A helical minibinder for an SdpR family transcription factor

A single tryptophan sits among the leucines and isoleucines of a late helix in the target, an autorepressor SdpR family transcription factor from Allobaculum. The binder was a 71-residue minibinder built on three helices.

Target sequence: MALQNVLKTCSDPINRQILDLLREQSMNAGEIARHFSISAAAVSQHLSALKTAGLVRCERSGKFLVYELNASVLEEAAIWIQSLLNTAPAEQMDSNSVPSESSAAKI

Starting binder: MSLSSRDRRRLREELDDEEYERLAEVPDWFSEFFEDLYERFGGGDPRRRRRYRRIIRLFRRIRRALRARAQ

Predicted structure:
């Protein structure tokens, strides 16, 4: 599973709005599409990208595919980003030392 | 706390330029998303609650670092 694809997918505001809807409840594609002005086919393309990124999963319920949120993929992406940040505790030194370029100070 | 120059370079090496710029665009959404999940699921699993708090703090740190860079 490509965590890079999760970040790319979440940068799309329509994808974020779909995730916001599914955070509250599972829905089929028709129910999701009603919240948007773009075509149902375009919504289906967004859902396919979300499913490919692992951010949603779907199950058949009768004649409909019902989508639900997979928040654990977002958790894994956030943890991976955090691991990239945890390599150096030098931030206190950088934030406290502001060496002025005072060699050029005149007046 | 701001990100050091070394941390920024490491993020750029692990992420392509497009992904790096997207970190700047989404930290409020991630923080709010996980804050809401924390409230909905906060009475259930203590490990999940701790994980969500770490994620919320992480994206607040990223936002502060990116704002300091843009200023």
């Amino acid at each position: 599973m490509a965590l890079q694809n999760v970040l790319k997918t979440c940068s799309d505001p329509i994808n974020r709005q779909i995730l916001d809807l599914l955070r509250e409840q599972s829905m089929n594609a028709g129910e999701i599409a009603r919240h948007f002005s773009i075509s149902a086919a375009a919504v289906s393309q967004h859902l396919s990208a979300l499913k490919t990124a692992g951010l949603v999963r779907c199950e058949r319920s009768g004649k409909f595919l019902v989508y639900e949120l997979n928040a654990s993929v977002l958790e894994e992406a956030a943890i991976w980003i955090q691991s990239l940040l945890n390599t150096a505790p030098a931030e206190q030194m950088d934030s406290n030392s502001v060496p002025s370029e005072s060699s050029a100070a005149k007046i | 706390m701001s990100l050091s120059s070394r941390d920024r370079r490491r993020l750029r090496e692990e992420l392509d330029d497009e992904e790096y710029e997207r970190l700047a665009e989404v930290p409020d959404w991630f923080s709010e998303f996980f804050e809401d999940l924390y409230e909905r699921f906060g009475g259930g699993d203590p490990r999940r609650r701790r994980r969500y708090r770490r994620i919320i703090r992480l994206f607040r740190r990223i936002r502060r670092a990116l704002r300091a860079r843009a200023q």

All structures and binding effects described here were computed, and none was measured. Each variant was made from the incumbent, the best design up to that point, and compared with it. Every mutation was in the binder.

Variant 1. Mutating phenylalanine 33 to leucine and leucine 37 to arginine, both in helix 2, left expected binding about the same. Neither the starting design nor this variant could be placed reliably on the target, so there were no contacts to compare. The start remained the incumbent.

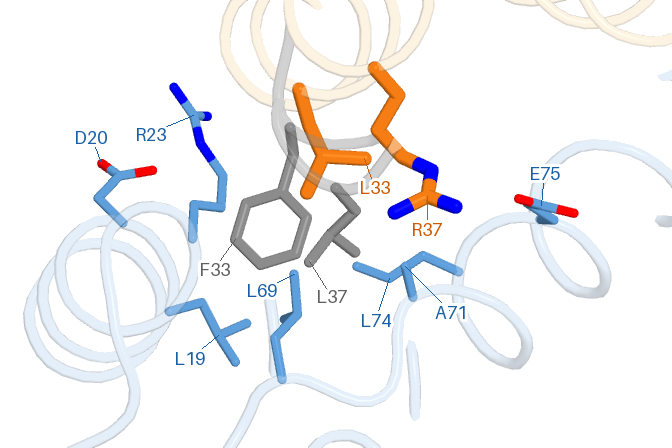
Phenylalanine 33 to leucine and leucine 37 to arginine near target Leu19, Arg23, Leu69 and Leu74, with old side chains gray, new ones orange and target residues blue. Throughout, dashed lines are the polar contacts of just the one model drawn; the discussion ignores those that don't recur across predictions.

Variant 2. With arginine 10 to aspartate in helix 1 and tryptophan 29 to aspartate in helix 2, the design was expected to be a weaker binder. Its placement stayed uncertain. Aspartate favors helices less than either original residue, which may have contributed.

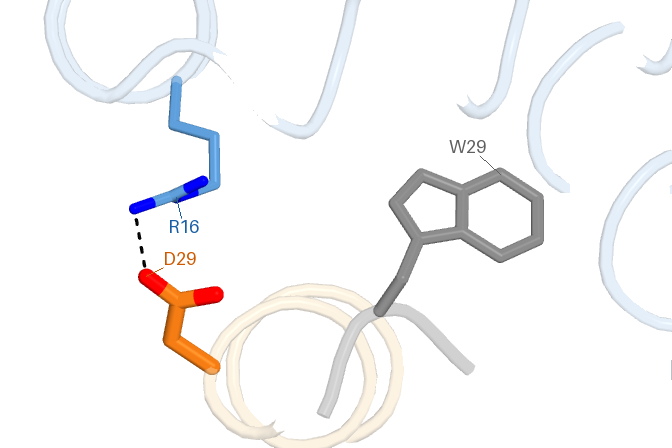
Tryptophan 29 to aspartate near target Arg16, with the old binder overlaid on the new pose.

Variant 3. Leucine 11 to valine in helix 1 and tyrosine 52 to arginine in helix 3 gave what was expected to be a weaker binder. No dependable binding mode emerged, so contacts could not explain the decline.

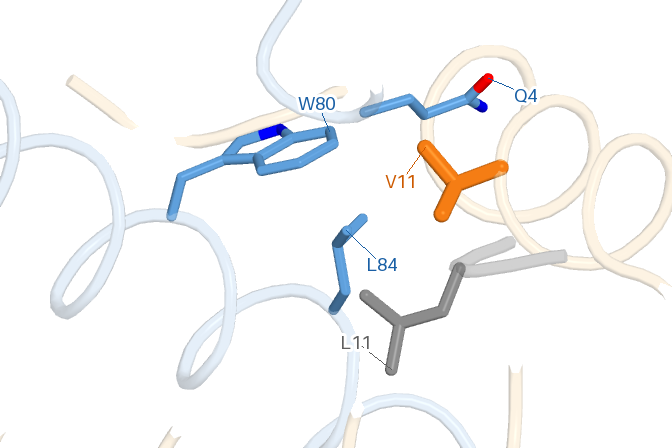
Leucine 11 to valine near target Gln4, Trp80 and Leu84, with the old binder overlaid on the new pose.

Variant 4. Helix 3 received tyrosine 52 to glutamate and arginine 61 to tyrosine, and a weaker binder was expected. The complex was again unresolved. Charges of both signs had now been tried at position 52 without benefit, though always alongside another mutation.

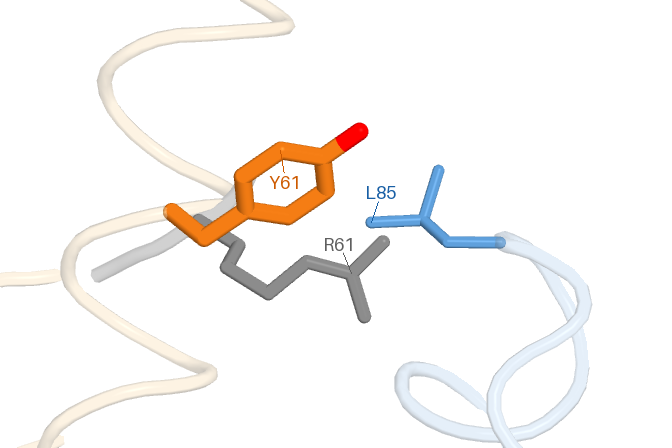
Arginine 61 to tyrosine near target Leu85, with the old binder overlaid on the new pose.

Variant 5. Leucine 11 to lysine in helix 1, paired with arginine 40 to tryptophan in helix 2, also weakened expected binding. The pair exchanged hydrophobic and charged character in opposite directions, but with no trustworthy pose the cause stayed unclear.

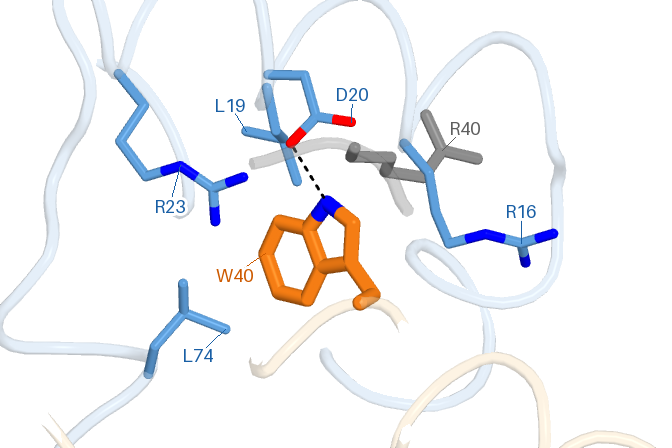
Arginine 40 to tryptophan with target Arg16, Leu19, Asp20, Arg23 and Leu74, the old binder overlaid on the new pose.

Variant 6. Leucine 3 to alanine in helix 1 and arginine 22 to glutamate in helix 2 produced a design expected to be a much stronger binder. A well-defined complex appeared. Binder Glu22 lay against target Leu7, Lys8 and Ser11 and hydrogen bonded to the Lys8 backbone, while Ala3 made no lasting contact. Removing a positive charge beside the target's lysine plausibly helped, although neither mutation was tested alone. This became the incumbent.

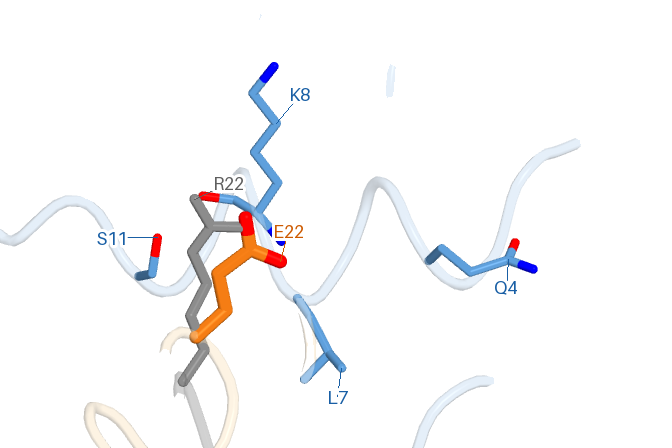
Arginine 22 to glutamate near target Gln4, Leu7, Lys8 and Ser11, with the old binder overlaid on the new pose.

Variant 7. A much weaker binder was expected from arginine 10 to leucine together with arginine 61 to tyrosine. Both arginines had rested on target Leu85, from helices 1 and 3, and without them the pose became unreliable. Arginine can cover a leucine with its hydrocarbon stem while keeping its charge in water, which may have suited this edge of the site.

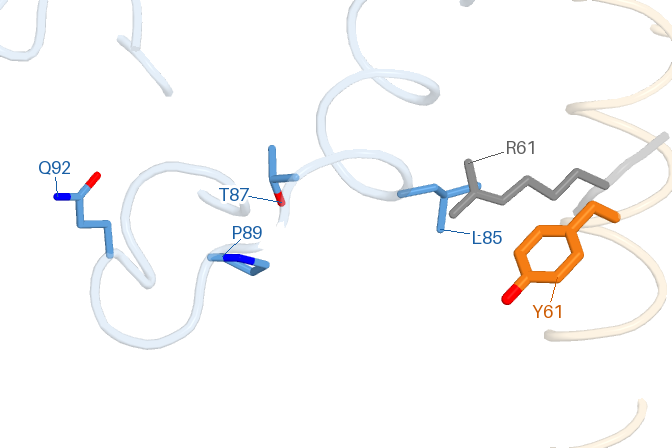
Arginine 61 to tyrosine near target Leu85, Thr87, Pro89 and Gln92.

Variant 8. Combining leucine 11 to tyrosine with leucine 37 to valine sharply reduced expected binding. Binder Leu11 had met target Leu85, and Leu37 had lain against target Arg23. The variant had no clear placement. Tyrosine may have crowded one end of the interface, or the shorter valine may have left a gap at the other.

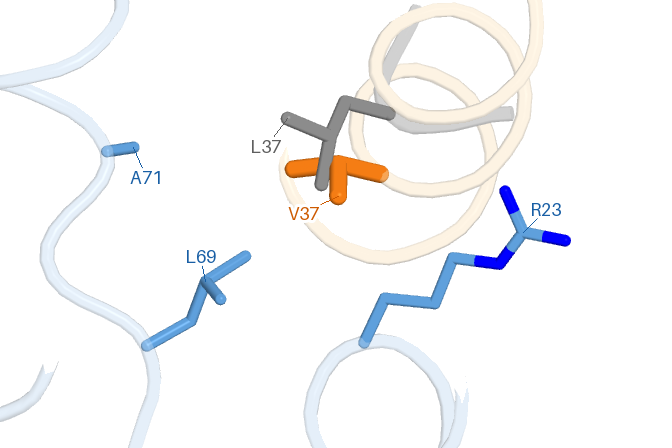
Leucine 37 to valine near target Arg23, Leu69 and Ala71.

Variant 9. After glutamate 22 to aspartate and isoleucine 62 to alanine, the design was expected to be a far weaker binder. The defined pose was lost. Ile62, in helix 3, had only grazed target Ile81 and Leu85, whereas Glu22 had both packed and hydrogen bonded around target Lys8. Aspartate kept the charge but shortened the reach, so length may have mattered, though trimming Ile62 could also have loosened the binder's fold.

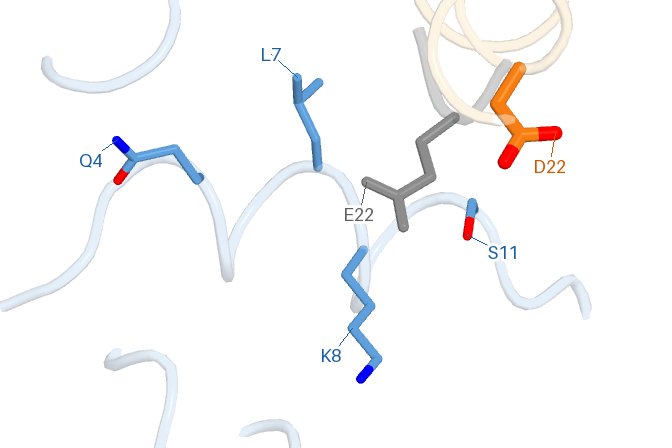
Glutamate 22 to aspartate near target Gln4, Leu7, Lys8 and Ser11, with the variant overlaid on the earlier pose.

Variant 10. Arginine 53 to proline and arginine 64 to glutamate, both in helix 3, made for a much weaker expected binder. Arg53 had no persistent target contact, and Arg64 had merely brushed target Asn96. Yet the pose moved, and binder Leu11 left target Leu85 while Glu14 and Leu15 left Leu84. Proline interrupts helical hydrogen bonding, so a distorted helix was a reasonable explanation for these distant losses.

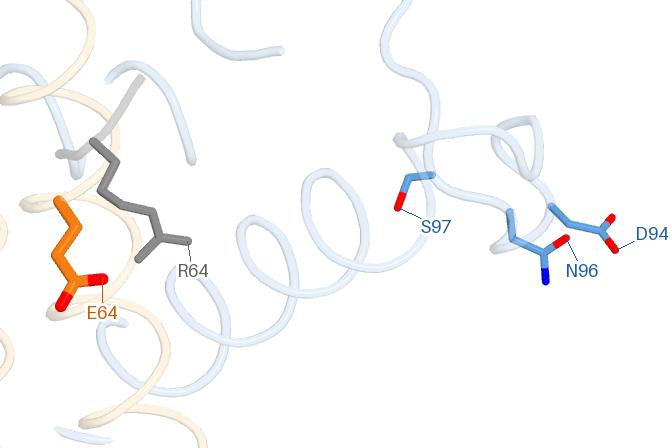
Arginine 64 to glutamate near target Asp94, Asn96 and Ser97.

Variant 11. Phenylalanine 33 to leucine, this time with aspartate 36 to histidine, was expected to give a stronger binder. Asp36 had formed a salt bridge with target Arg23 but sat near the like charge of Glu24. His36 stayed against Arg23 and hydrogen bonded to Glu24, so relief of repulsion may have outweighed the lost bridge.

Leu33 kept Phe33's contact with target Arg23 but gave up Leu19, Leu69 and Leu74. Binder Leu37 switched from Arg23 to Leu69, Val26 reached Arg16, and Glu25 left Ser11. Variant 1 had carried Leu33 in an unresolved complex, so it could not apportion the credit. Both mutations were carried forward.

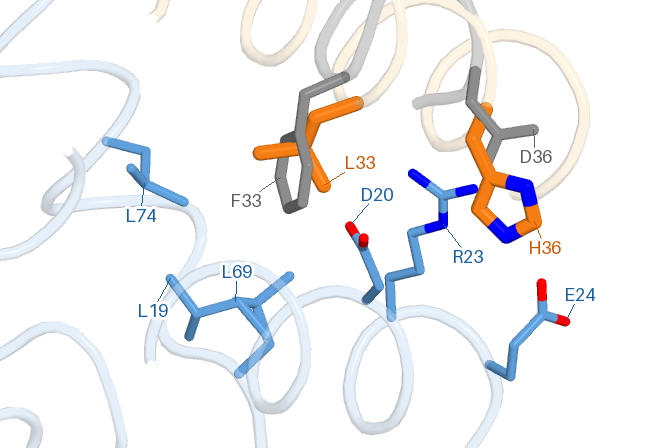
Phenylalanine 33 to leucine and aspartate 36 to histidine near target Leu19, Arg23, Glu24, Leu69 and Leu74.

Variant 12. Introducing glutamate 22 to phenylalanine and arginine 61 to phenylalanine yielded what was expected to be a much weaker binder. Phe61 still touched target Leu85. Phe22 lay on target Leu7, Cys10 and Ser11 but lost Lys8 and its backbone hydrogen bond, and binder Leu23 came off Leu7. Hydrophobic bulk apparently did not replace the polar anchor, although Phe61 may have shared the blame.

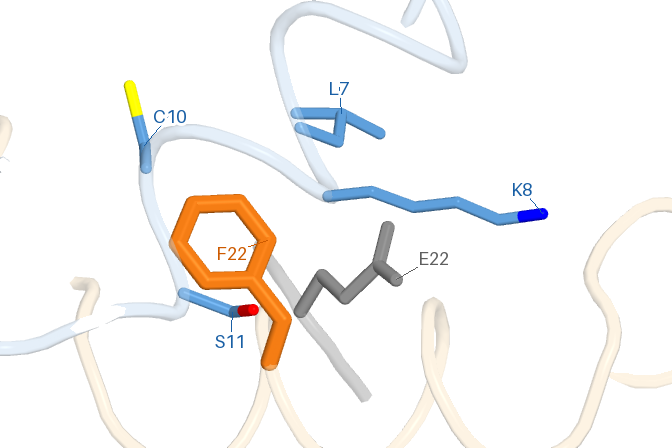
Glutamate 22 to phenylalanine near target Leu7, Lys8, Cys10 and Ser11.

Variant 13. Phenylalanine 30 to methionine in helix 2 came with arginine 54 to alanine in helix 3, and the result was expected to be a stronger binder. Met30 retained the ring's contact with target Leu74 but not Cys10. Binder Glu25 regained target Ser11, Val26 left Arg16, and position 54 stayed clear of the target. Flexible methionine may have fitted more easily, or alanine may have steadied its helix, but the contacts did not settle it. The variant replaced the incumbent.

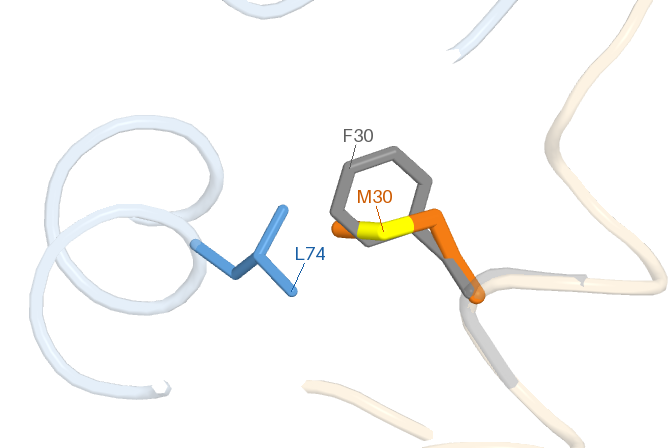
Phenylalanine 30 to methionine near target Leu74, with the old binder overlaid on the new pose.

Variant 14. Expected binding fell steeply with arginine 61 to phenylalanine and alanine 70 to asparagine, both in helix 3. Arg61 had leaned on target Leu85, Ala70 had no stable contact, and the variant could not be docked reliably. Every variant with an aromatic residue at 61 had fared worse, which suggested a poor fit there, though each carried a second mutation.

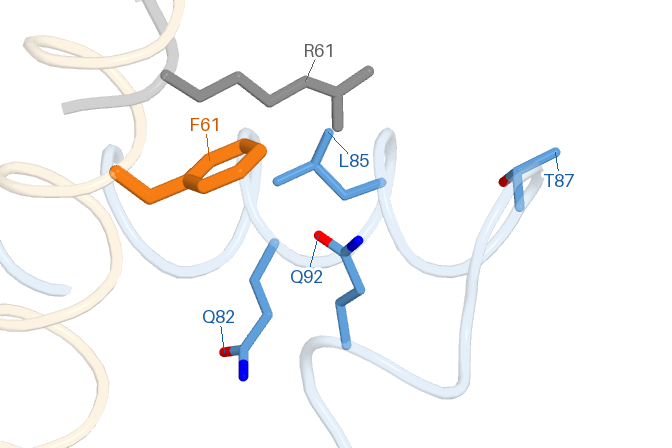
Arginine 61 to phenylalanine near target Gln82, Leu85, Thr87 and Gln92.

Variant 15. The design carrying aspartate 7 to glycine in helix 1 and glutamate 19 to aspartate in helix 2 was expected to be a far weaker binder. Asp7 had touched target Leu85 and Glu19 target Gln4, and neither replacement held a contact. The binder shifted, its Glu14 leaving Leu84 and its Arg61 leaving Leu85. New interactions, including a salt bridge from binder Glu25 to target Arg16, evidently did not compensate.

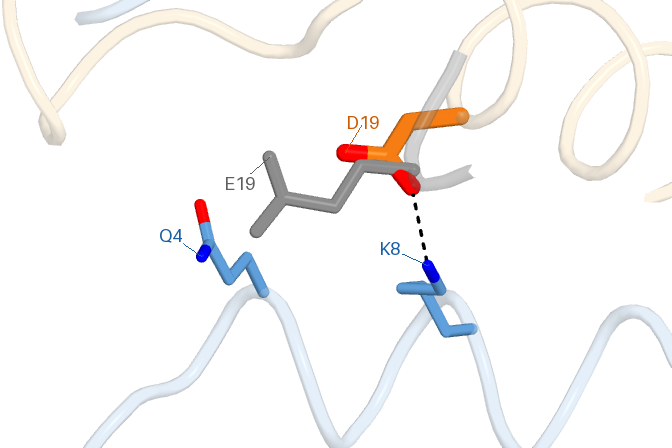
Glutamate 19 to aspartate near target Gln4 and Lys8.

Variant 16. Arginine 49 to glutamate and leucine 58 to methionine, in helix 3, led to a weaker expected binder. Position 49 stayed off the target. Met58 added target Ile81 and Leu85 to the leucine's contacts with Ala78 and Gln82, but binder Arg51 and Ile55 lost their packing against target Glu75, and Ile62 moved from Ile81 to Leu85. The longer side chain may have pried the helix away from Glu75, or the new negative charge may have disfavored that acidic neighborhood.

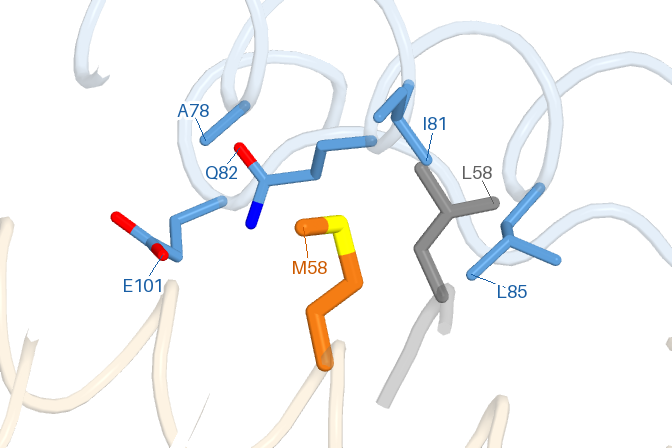
Leucine 58 to methionine near target Ala78, Ile81, Gln82, Leu85 and Glu101.

Variant 17. When aspartate 7 to glycine was paired with arginine 47 to glutamate, a much weaker binder was expected. Loop position 47 engaged the target in neither form. Gly7 again lost target Leu85 and the pose slid, taking binder Leu11, Glu14 and Leu15 off the Leu84 and Leu85 patch, while Glu25 again paired with target Arg16. The resemblance to variant 15 suggested that glycine, which destabilizes helices, had loosened helix 1.

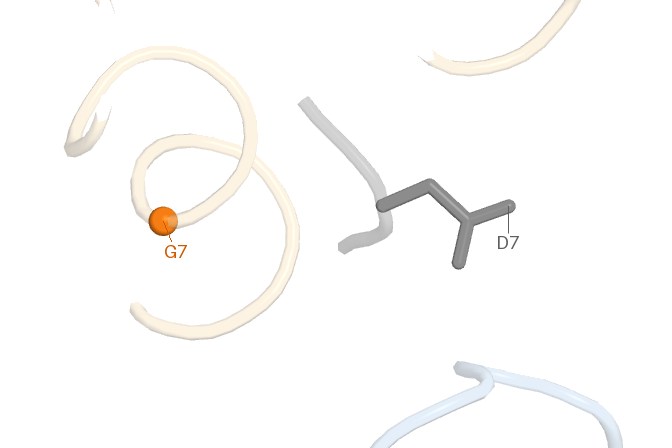
Aspartate 7 to glycine, with the old binder overlaid on the new pose and no target residue near enough to draw.

Variant 18. Glutamate 19 to aspartate with phenylalanine 59 to methionine was expected to make a much weaker binder. Asp19 traded target Gln4 for a salt bridge to Lys8, and Met59, in helix 3, kept target Ala78 but lost Ile81. In the displaced pose, binder Glu22 came off target Leu7 and Ser11, and Leu15 off Leu84. As in variants 15 and 17, a salt bridge from binder Glu25 to target Arg16 accompanied lost packing and apparently could not make up for it.

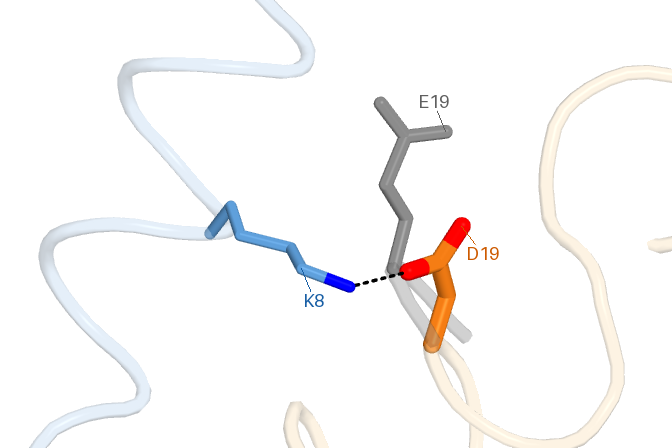
Glutamate 19 to aspartate near target Lys8, with the old binder overlaid on the new pose.

The best design overall was variant 13, which had a well-defined modelled interface and was expected to be a much stronger binder than the start. It carried leucine 3 to alanine, arginine 22 to glutamate, phenylalanine 30 to methionine, phenylalanine 33 to leucine, aspartate 36 to histidine and arginine 54 to alanine.

Final binder: MSASSRDRRRLREELDDEEYEELAEVPDWMSELFEHLYERFGGGDPRRRRRYRAIIRLFRRIRRALRARAQ

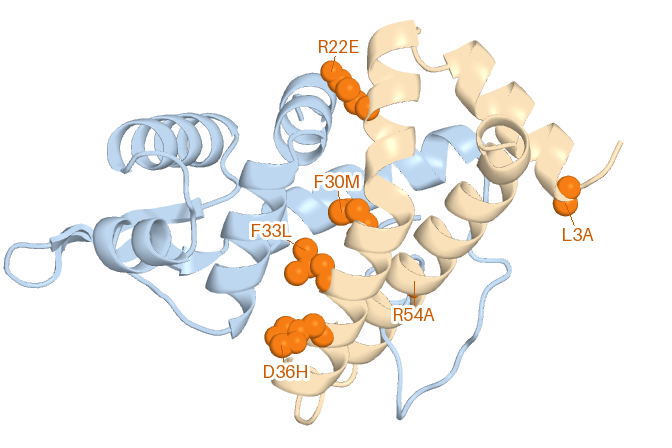
The final complex, with the target pale blue, the binder pale orange and side chains differing from the start as orange spheres.

The predictions favored a binder that covered the target's hydrophobic surface and met its rim with polar groups. Binder Glu22, long and acidic, suited target Leu7, Lys8 and Ser11. Trp29 covered target Cys10, Arg16 and Leu19 and hydrogen bonded to Asp20. Binder His36 and Arg40 supplied hydrogen bonds to the backbone around target Arg23 and Glu24, while Arg51 and Tyr52 engaged target Glu75.

Hydrophobic side chains carried the middle: binder Met30 and Phe34 on target Leu74, and Ile55, Leu58, Phe59 and Ile62 along the helix from Glu75 to Gln82. Binder Leu15 met the target's lone tryptophan, Trp80, and joined Glu14 on Leu84, while Asp7, Arg10, Leu11 and Arg61 surrounded Leu85.

Because mutations came in pairs, these preferences remained inferences. The predictions argued against aspartate or phenylalanine at binder position 22, aspartate at 19, aromatic rings at 61, an acid facing target Glu24, and glycine or proline within the helices. They favored keeping the packing on target Leu84 and Leu85 over gaining salt bridges in a shifted pose.